# Reshaping an antibody against the trigger factor FKBP domain

Let's begin with a tyrosine. It sat in a loop, between an asparagine and a glycine, and was the landmark of a site rich in aromatic rings. That site belonged to our target, the FKBP-type PPIase domain of trigger factor from Ehrlichia ruminantium.

The target sequence: GDKVVVDYQNRIKGKMLKGGDTKDLAVIVGRGLVLKDFEDQLIGMKIGESKSFPIQFPDNYGVAYLVGKSADVSVTVKNIFMMKAI

The starting antibody Fv: VH: EVQLVQSGAEVKKPGASVKVSCKASGYTFTDYFIHWVRQAPGQGLEWIGGINPKNGKAKYRQKFQGRVTMTADTSTSTVYMELSSLRSEDTAVYYCARDMYGLDDPLPEDPEEVWGQGTLVTVSS VL: DVQVTQSPSSLSASVGDRVTITCRSSQSLQDFFRTNLLSWYLHKPGKAPQLLIYEASKRQSGVPDRFSGSGSGTDFTLTISSLQPEDFATYYCMQNFLKPLTFGQGTKVEIK

The two are predicted to dock like this:
Amino acid sequence: GDKVVVDYQNRIKGKMLKGGDTKDLAVIVGRGLVLKDFEDQLIGMKIGESKSFPIQFPDNYGVAYLVGKSADVSVTVKNIFMMKAI
Amino acid sequence: EVQLVQSGAEVKKPGASVKVSCKASGYTFTDYFIHWVRQAPGQGLEWIGGINPKNGKAKYRQKFQGRVTMTADTSTSTVYMELSSLRSEDTAVYYCARDMYGLDDPLPEDPEEVWGQGTLVTVSS
Amino acid sequence: DVQVTQSPSSLSASVGDRVTITCRSSQSLQDFFRTNLLSWYLHKPGKAPQLLIYEASKRQSGVPDRFSGSGSGTDFTLTISSLQPEDFATYYCMQNFLKPLTFGQGTKVEIK
């Protein structure tokens, strides 16, 4: 449920994907707003920590050229915020 | 010019099957996923499924699983959708449509979605 | 399955009016690349659906600039800035984030 602000980069076969260099992305972990595998990798990371990992696109992904593809992701956690009751 | 031309209207009895064709031209047939969408009278648009003509693999919406088969014939650049065990609620106009994204190309410079003209299938007793 | 719901189901308008149609998704349609995978279609009886807007805000080639799309995540809007006689039709949103692809129930735009 925590809000995590990250910078990240995505590459397929060593090339950066269109829109794959993102800064200050806010992710609310556990909300399913981005791919679950990406969210799972953010669990337990600390502010300033960087991590690299592969992400697999699912077979039912809507965008045809990404179906079954894998991307190499590099992420840096910029901030972590505790979510307040709304 | 990219075109999808579908087979003509069909009238079927309940329990029969129908096979609708969709012939592609003006592009490399195996580069694009082909979708099938229908509209029953008074209803909205409904995705049925689609097929990757490069490898012949299809995906279907769950409600059609077991009743629908989609195939591709690369020698004639034609996809087919066969729907079996027809019921009156299967009366609809059936469309094929070419995905706007290429199967291996992340984003064509000028992406284009192309639709067939539609095929009316009427199921009546 | 991802559900999309349109509002309103129908509306009456005159030529020249500004028309706004909304689409709400049961989950975010923003993909890993921050692309919002939501499309808008125009559909007239006897004709194939016509793609108007893809990726929430991008106009398909040949579509007049009076059509615009906006929104992100779960909430999206199609705007027709000045309705023309040829724009009386049924409009659908459609999500292509995950298969099965799903359409909204449609919004019929009728002559007042």

Binder residues carry HC or LC, for heavy or light chain, and unprefixed residues, like our tyrosine Y61, are the target's. Numbering runs sequentially along each chain and follows no antibody scheme. Every structure and change in binding here was predicted, and none was measured.

Each mutant was compared with the working design, the best one up to that point. At the outset this was the starting antibody, which could not be placed reliably on the target.

## HC L103V

We start in CDR-H3, where HC L103V left the predicted affinity about the same. The swap shortened a hydrophobic side chain, but neither version had a dependable pose, so there were no contacts to compare.

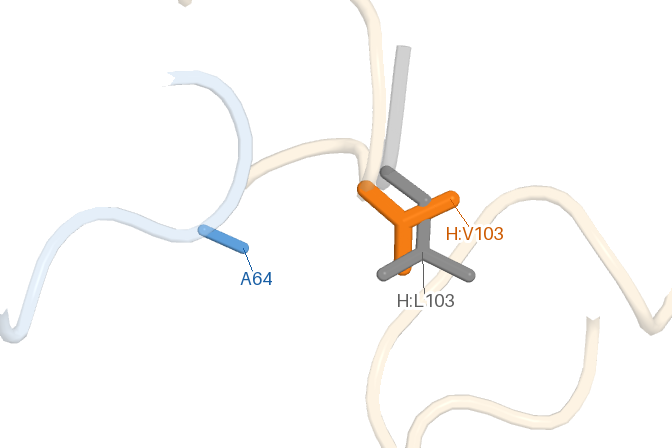
HC L103V near target A64, with the old side chain in gray, the new one in orange and the target in blue. Only one of the repeated predictions is pictured each time, with dashes for its possible hydrogen bonds; a bond that most other predictions lack is treated as absent in the text.

## LC F97I

In CDR-L3, LC F97I ranked level with the working design. The phenylalanine had no reliable placement, whereas the isoleucine rested against V34 and made a backbone-to-backbone hydrogen bond with G62. Those contacts brought no computed advantage, and the phenylalanine stayed.

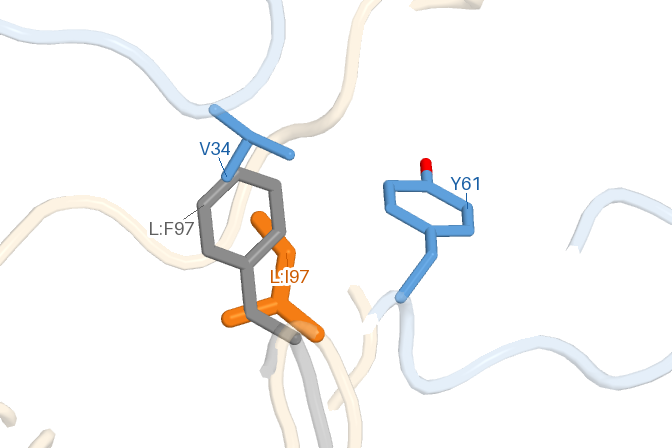
LC F97I with target V34 and Y61.

## HC L103I and LC D31R

Together, HC L103I and LC D31R came out slightly behind in the prediction. One moved a side-chain branch in CDR-H3, and the other reversed a charge in CDR-L1. With both made at once and no trustworthy pose, neither could be blamed.

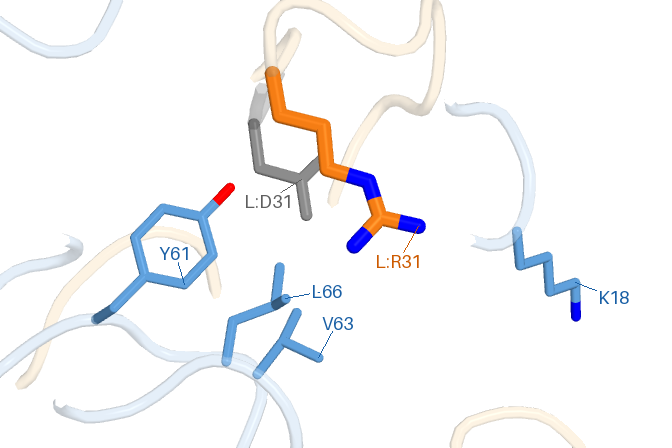
LC D31R with target K18, Y61, V63 and L66.

## LC L98M

The calculation was indifferent to LC L98M. Methionine kept this CDR-L3 position hydrophobic while adding flexibility, and the complex remained too uncertain to interpret.

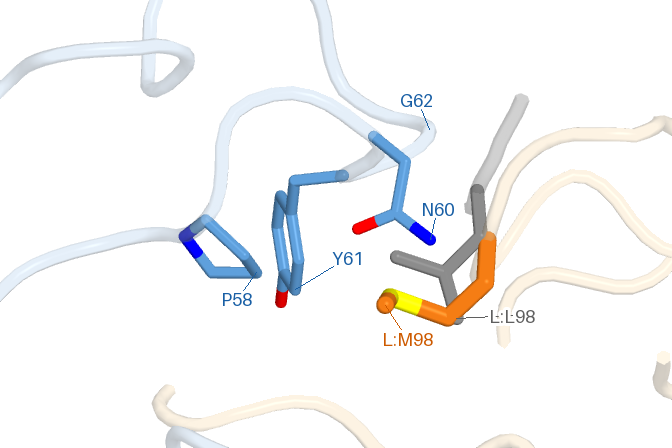
LC L98M beside target P58, N60, Y61 and G62.

## LC K99A

Next door, LC K99A also ranked about the same. No contacts could be assigned, but losing the charge and most of the side chain at no apparent cost suggested that this lysine's side chain contributed little.

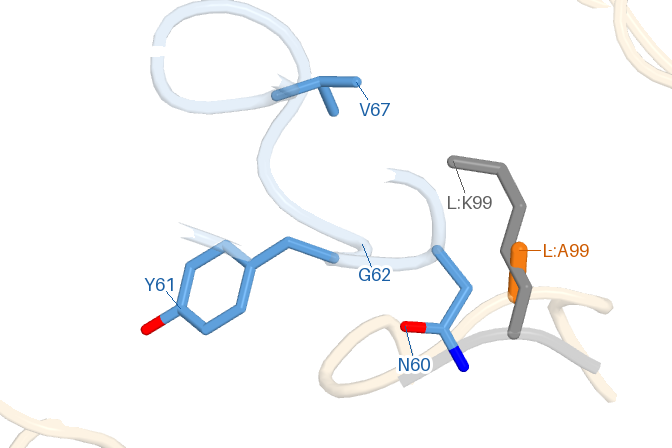
LC K99A with target N60, Y61, G62 and V67.

## LC K99Y

At the same position, LC K99Y lowered the predicted affinity. Since alanine had been tolerated, the bulky ring was a likelier cause than the missing charge, though there was no reliable pose to show why.

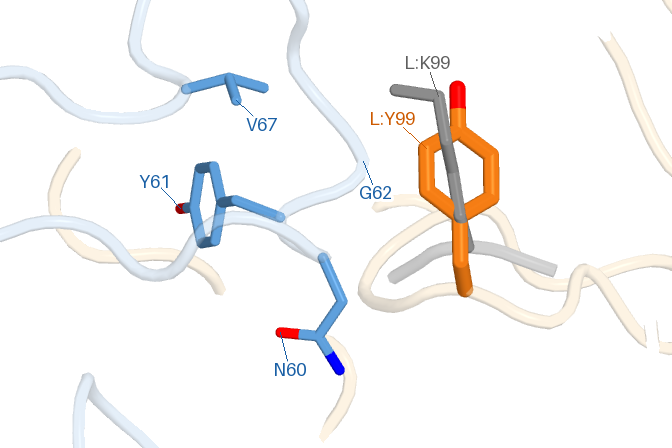
LC K99Y with target N60, Y61, G62 and V67.

## HC L103N and LC F32N

The mutant combining HC L103N and LC F32N came out even. Both swaps put a polar amide in place of a hydrophobic group, in CDR-H3 and CDR-L1 respectively. The placement stayed unresolved, so this said little about either position in a settled interface.

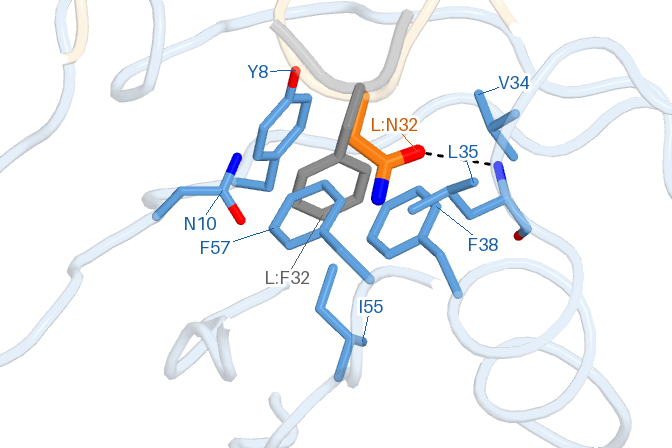
LC F32N among target Y8, N10, V34, L35, F38, I55 and F57.

## HC E109D and LC R34G

Pairing HC E109D with LC R34G made no real difference to the prediction. The first shortened an acidic side chain in CDR-H3, and the second removed a long, positive one from CDR-L1. Again no contacts could be trusted, and the starting antibody remained the working design.

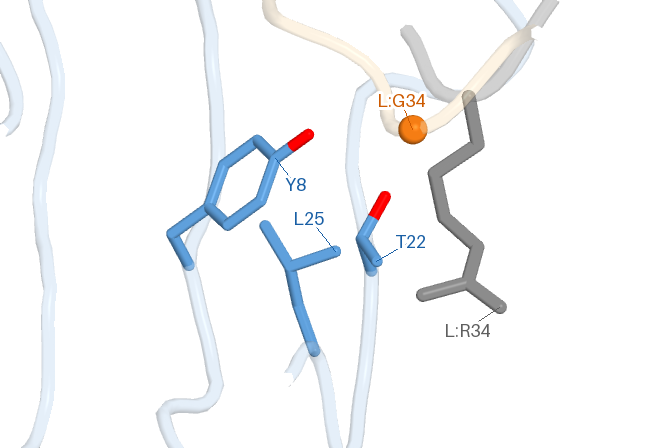
LC R34G near target Y8, T22 and L25.

## LC R34M

LC R34M ranked slightly higher and became the working design. Where the arginine had no dependable placement, the methionine lay against L25. Glycine had also removed the charge, without a gain in its double mutant, so the benefit plausibly came from offering a hydrophobic side chain to a hydrophobic neighbor.

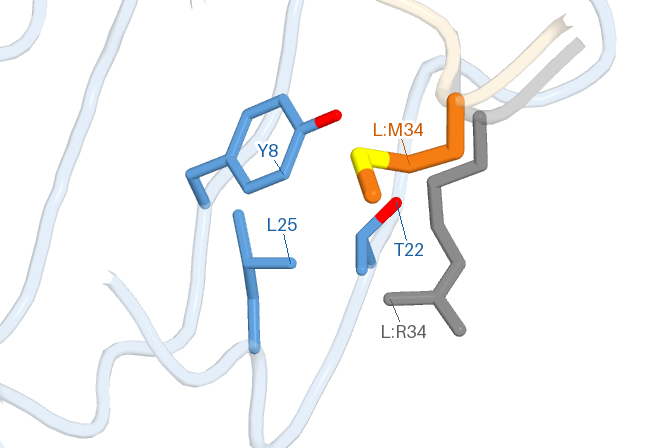
LC R34M near target Y8, T22 and L25.

## LC L37S

Further along CDR-L1, LC L37S left the predicted affinity essentially unchanged and was not kept. Serine gave up the leucine's contact with V63, and LC F33 lost its packing against N10 and F57. Meanwhile HC F33 and HC L103 reached A64, and HC D104 met Y65. Heavy-chain gains may have offset the light-chain losses.

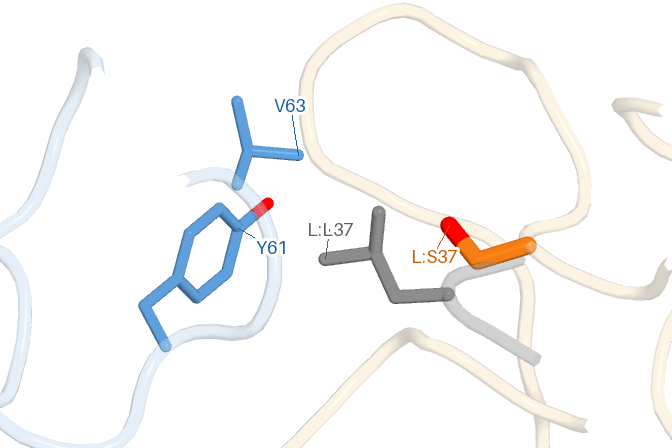
LC L37S with target Y61 and V63.

## HC D105E

Back in CDR-H3, HC D105E was slightly favored by the calculation and was carried forward alongside LC R34M. Glutamate kept the negative charge and reached one methylene farther. Both residues only grazed Y65, so the contacts did not explain this small gain.

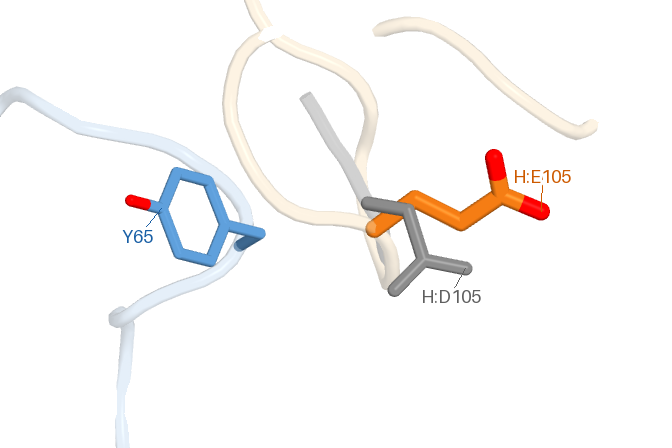
HC D105E beside target Y65.

## LC K99L

LC K99L tied with the new working design and was set aside. Leucine preserved the backbone hydrogen bonds and packing with N60, but lost the lysine's hydrogen bond to the Y61 backbone. Elsewhere, HC K59 and HC D104 gained hydrogen bonds with D59 and K69 respectively, while LC F32 left I55. The position seemed to work mainly through its backbone, which would also fit the tolerance for alanine.

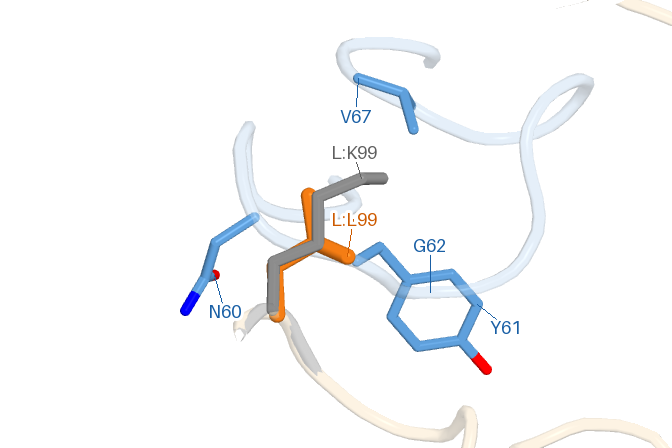
LC K99L with target N60, Y61, G62 and V67.

## LC L98N

With LC L98N, the ranking again held steady. Leucine had touched N60 and Y61, whereas the polar asparagine retained only N60. CDR-L1 lost some packing too, but HC K59 met N60 and HC Y101 met Y65, perhaps in compensation. The leucine stayed.

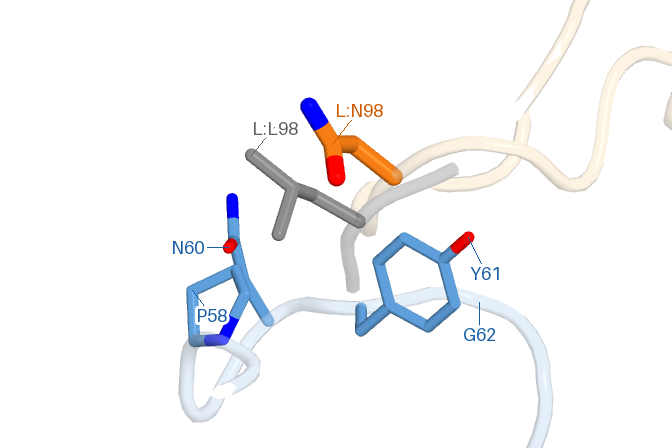
LC L98N beside target P58, N60, Y61 and G62.

## HC Y101L and LC N96S

The pair HC Y101L and LC N96S was neither favored nor disfavored, and was not adopted. The heavy-chain tyrosine had leaned on V63, and its replacement leaned on Y65, possibly an even trade of nonpolar contact. At LC position 96, asparagine and serine alike only brushed G62 and V63.

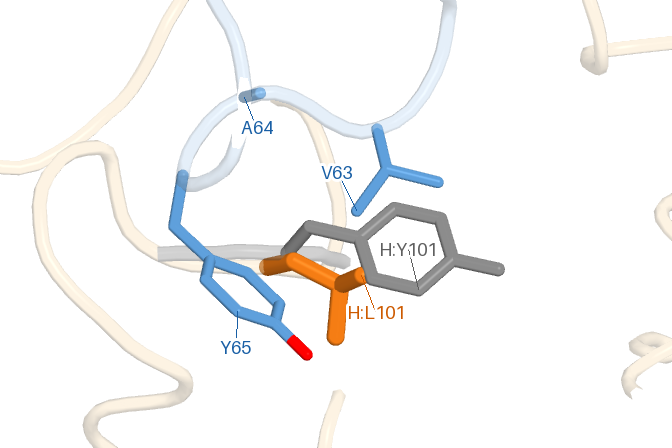
HC Y101L with target V63, A64 and Y65.

## LC Q30R and LC D31R

With adjacent arginines in CDR-L1, the mutant carrying LC Q30R and LC D31R was expected to be a far stronger binder. It became the working design.

LC Q30 had lacked a steady partner, but LC R30 hydrogen-bonded to Y8 and T22 and lay against L33. Arginine suits such a spot, because its tip can donate hydrogen bonds to hydroxyl groups while its stem covers nonpolar surface. At the next position, the hydrogen bond from LC D31 to Y61 disappeared, and LC R31 only skimmed L33 and L35.

The whole pose moved as well. HC L103 gained a backbone-to-backbone hydrogen bond with Y65, and LC S28 bonded to the backbone of L33. LC F32 left Y8 and L35, and its backbone bonded to N10.

It is tempting to credit LC R30, especially since LC D31R had appeared earlier in a slightly disfavored pair. But neither swap was tested alone, so the predicted gain belonged to the two together.

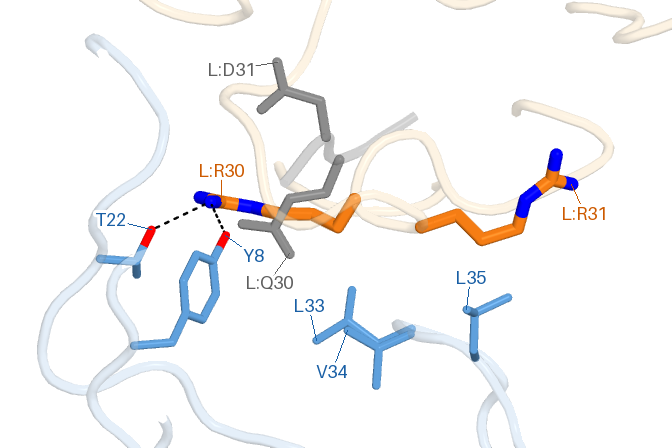
LC Q30R and LC D31R with target Y8, T22, L33, V34 and L35, the old binder laid onto the new pose.

## HC L107E

In CDR-H3, HC L107E produced no clear change in predicted affinity. Leucine had rested on K18 and V63, while glutamate scarcely reached K18 and formed no salt bridge despite the opposite charges. LC M34 lost L66, but HC Y101 picked up V63 and LC F32 picked up L35, which may have evened things out. The working design kept its leucine.

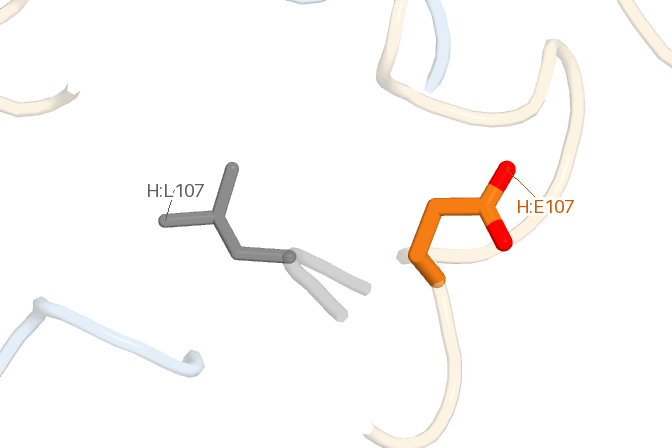
HC L107E, with the old binder laid onto the new pose and no target residue near enough to draw.

## HC L107Y and LC K99Y

The double tyrosine mutant, HC L107Y with LC K99Y, came out behind in the prediction. HC Y107 exchanged the leucine's K18 and V63 contacts for L17, G19 and L66. LC Y99 kept the backbone bonds to N60 and added packing along N60, Y61 and G62.

Notice what went missing, though: the hydrogen bonds from HC L103 to Y65, LC R30 to T22 and LC F32 to N10. Accommodating the rings may have disturbed that polar network. LC K99Y had been disfavored alone in the starting design, which made it a suspect, but the effect of HC L107Y was never isolated.

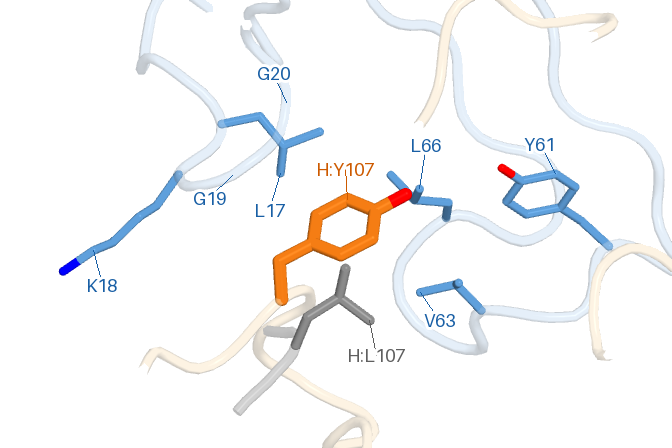
HC L107Y among target L17, K18, G19, G20, Y61, V63 and L66.

## LC M34K

LC M34K ranked far lower than the working design. By now the methionine nestled among L17, G19, G20, F57 and L66, whereas lysine touched only T22. The pose shifted, breaking the hydrogen bonds from LC R30 to Y8 and from HC L103 to Y65. New heavy-chain contacts with V63, A64 and Y65 did not make up the difference.

Both side chains are long and flexible, but burying lysine's charge is costly. That was the likely trouble here, and it agreed with the earlier preference for methionine over arginine.

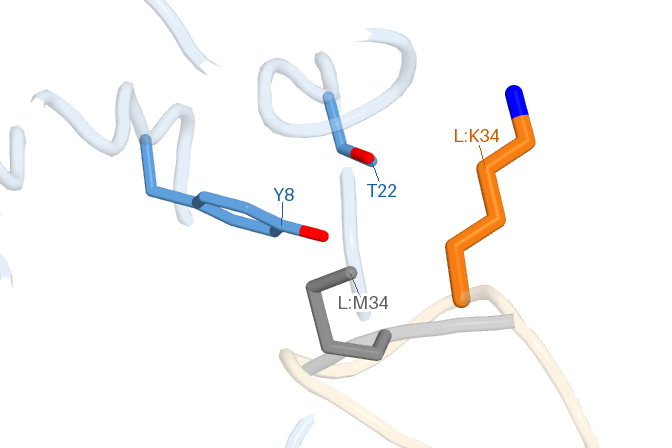
LC M34K with target Y8 and T22, the old binder laid onto the new pose.

## LC L37V

LC L37V came out on a par with the working design and was not retained. The shorter valine kept only a glancing contact with V63. Nearby, LC S28 and LC R30 slid away from L33, the serine toward V34 and L35 and the arginine toward L35. As with LC L37S, loosening the V63 contact appeared to cost little.

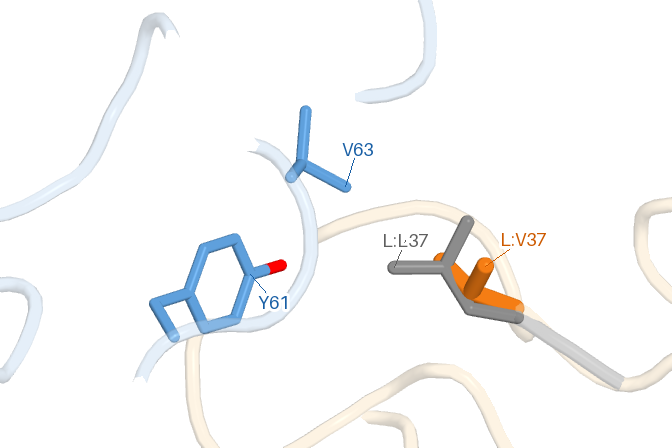
LC L37V with target Y61 and V63.

## The resulting design

The best design overall carried HC D105E, LC Q30R, LC D31R and LC R34M. Its predicted affinity was far higher than that of the starting antibody, although confidence in its modelled interface was only moderate.

Its sequence: VH: EVQLVQSGAEVKKPGASVKVSCKASGYTFTDYFIHWVRQAPGQGLEWIGGINPKNGKAKYRQKFQGRVTMTADTSTSTVYMELSSLRSEDTAVYYCARDMYGLDEPLPEDPEEVWGQGTLVTVSS VL: DVQVTQSPSSLSASVGDRVTITCRSSQSLRRFFMTNLLSWYLHKPGKAPQLLIYEASKRQSGVPDRFSGSGSGTDFTLTISSLQPEDFATYYCMQNFLKPLTFGQGTKVEIK

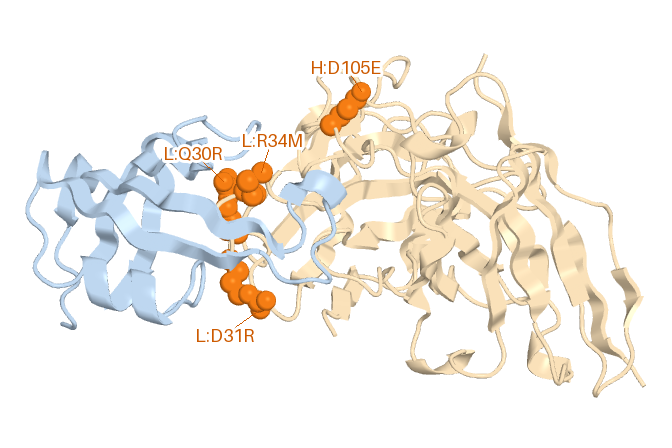
The whole final complex, with the target in pale blue, the binder in pale orange and the side chains that differ from the start as orange spheres.

## What this target wanted from a binder

So what did the predictions favor? Above all, they favored a CDR-L1 that fitted hydrophobic side chains into the target's nonpolar surface. LC F33 sat among Y8, V34, F38, F53, I55 and V73, and LC F32 met F57, P58 and our opening tyrosine, Y61, though neither ring was swapped in the final pose. The clearest preference was at LC position 34, for an uncharged, flexible methionine against L17, F57 and L66. Arginines at LC positions 30 and 31 were favored as a pair, with the first reaching Y8 and T22.

Around that core, the modelled interface used backbone hydrogen bonds: LC F32 and LC F33 to N10, LC T35 to G19, LC F97 to G62, LC K99 to N60 and HC L103 to Y65. CDR-H3 added packing from HC P106 and HC L107 and a salt bridge from HC E109 to K18, and glutamate was slightly preferred at HC position 105. LC positions 37 and 98 accepted both polar and nonpolar replacements.

The predictions argued against a positive charge at LC position 34 and against tyrosine at LC position 99, where lysine, alanine and leucine all served. They also suggested caution about adding bulky rings when the extra packing came at the expense of existing hydrogen bonds.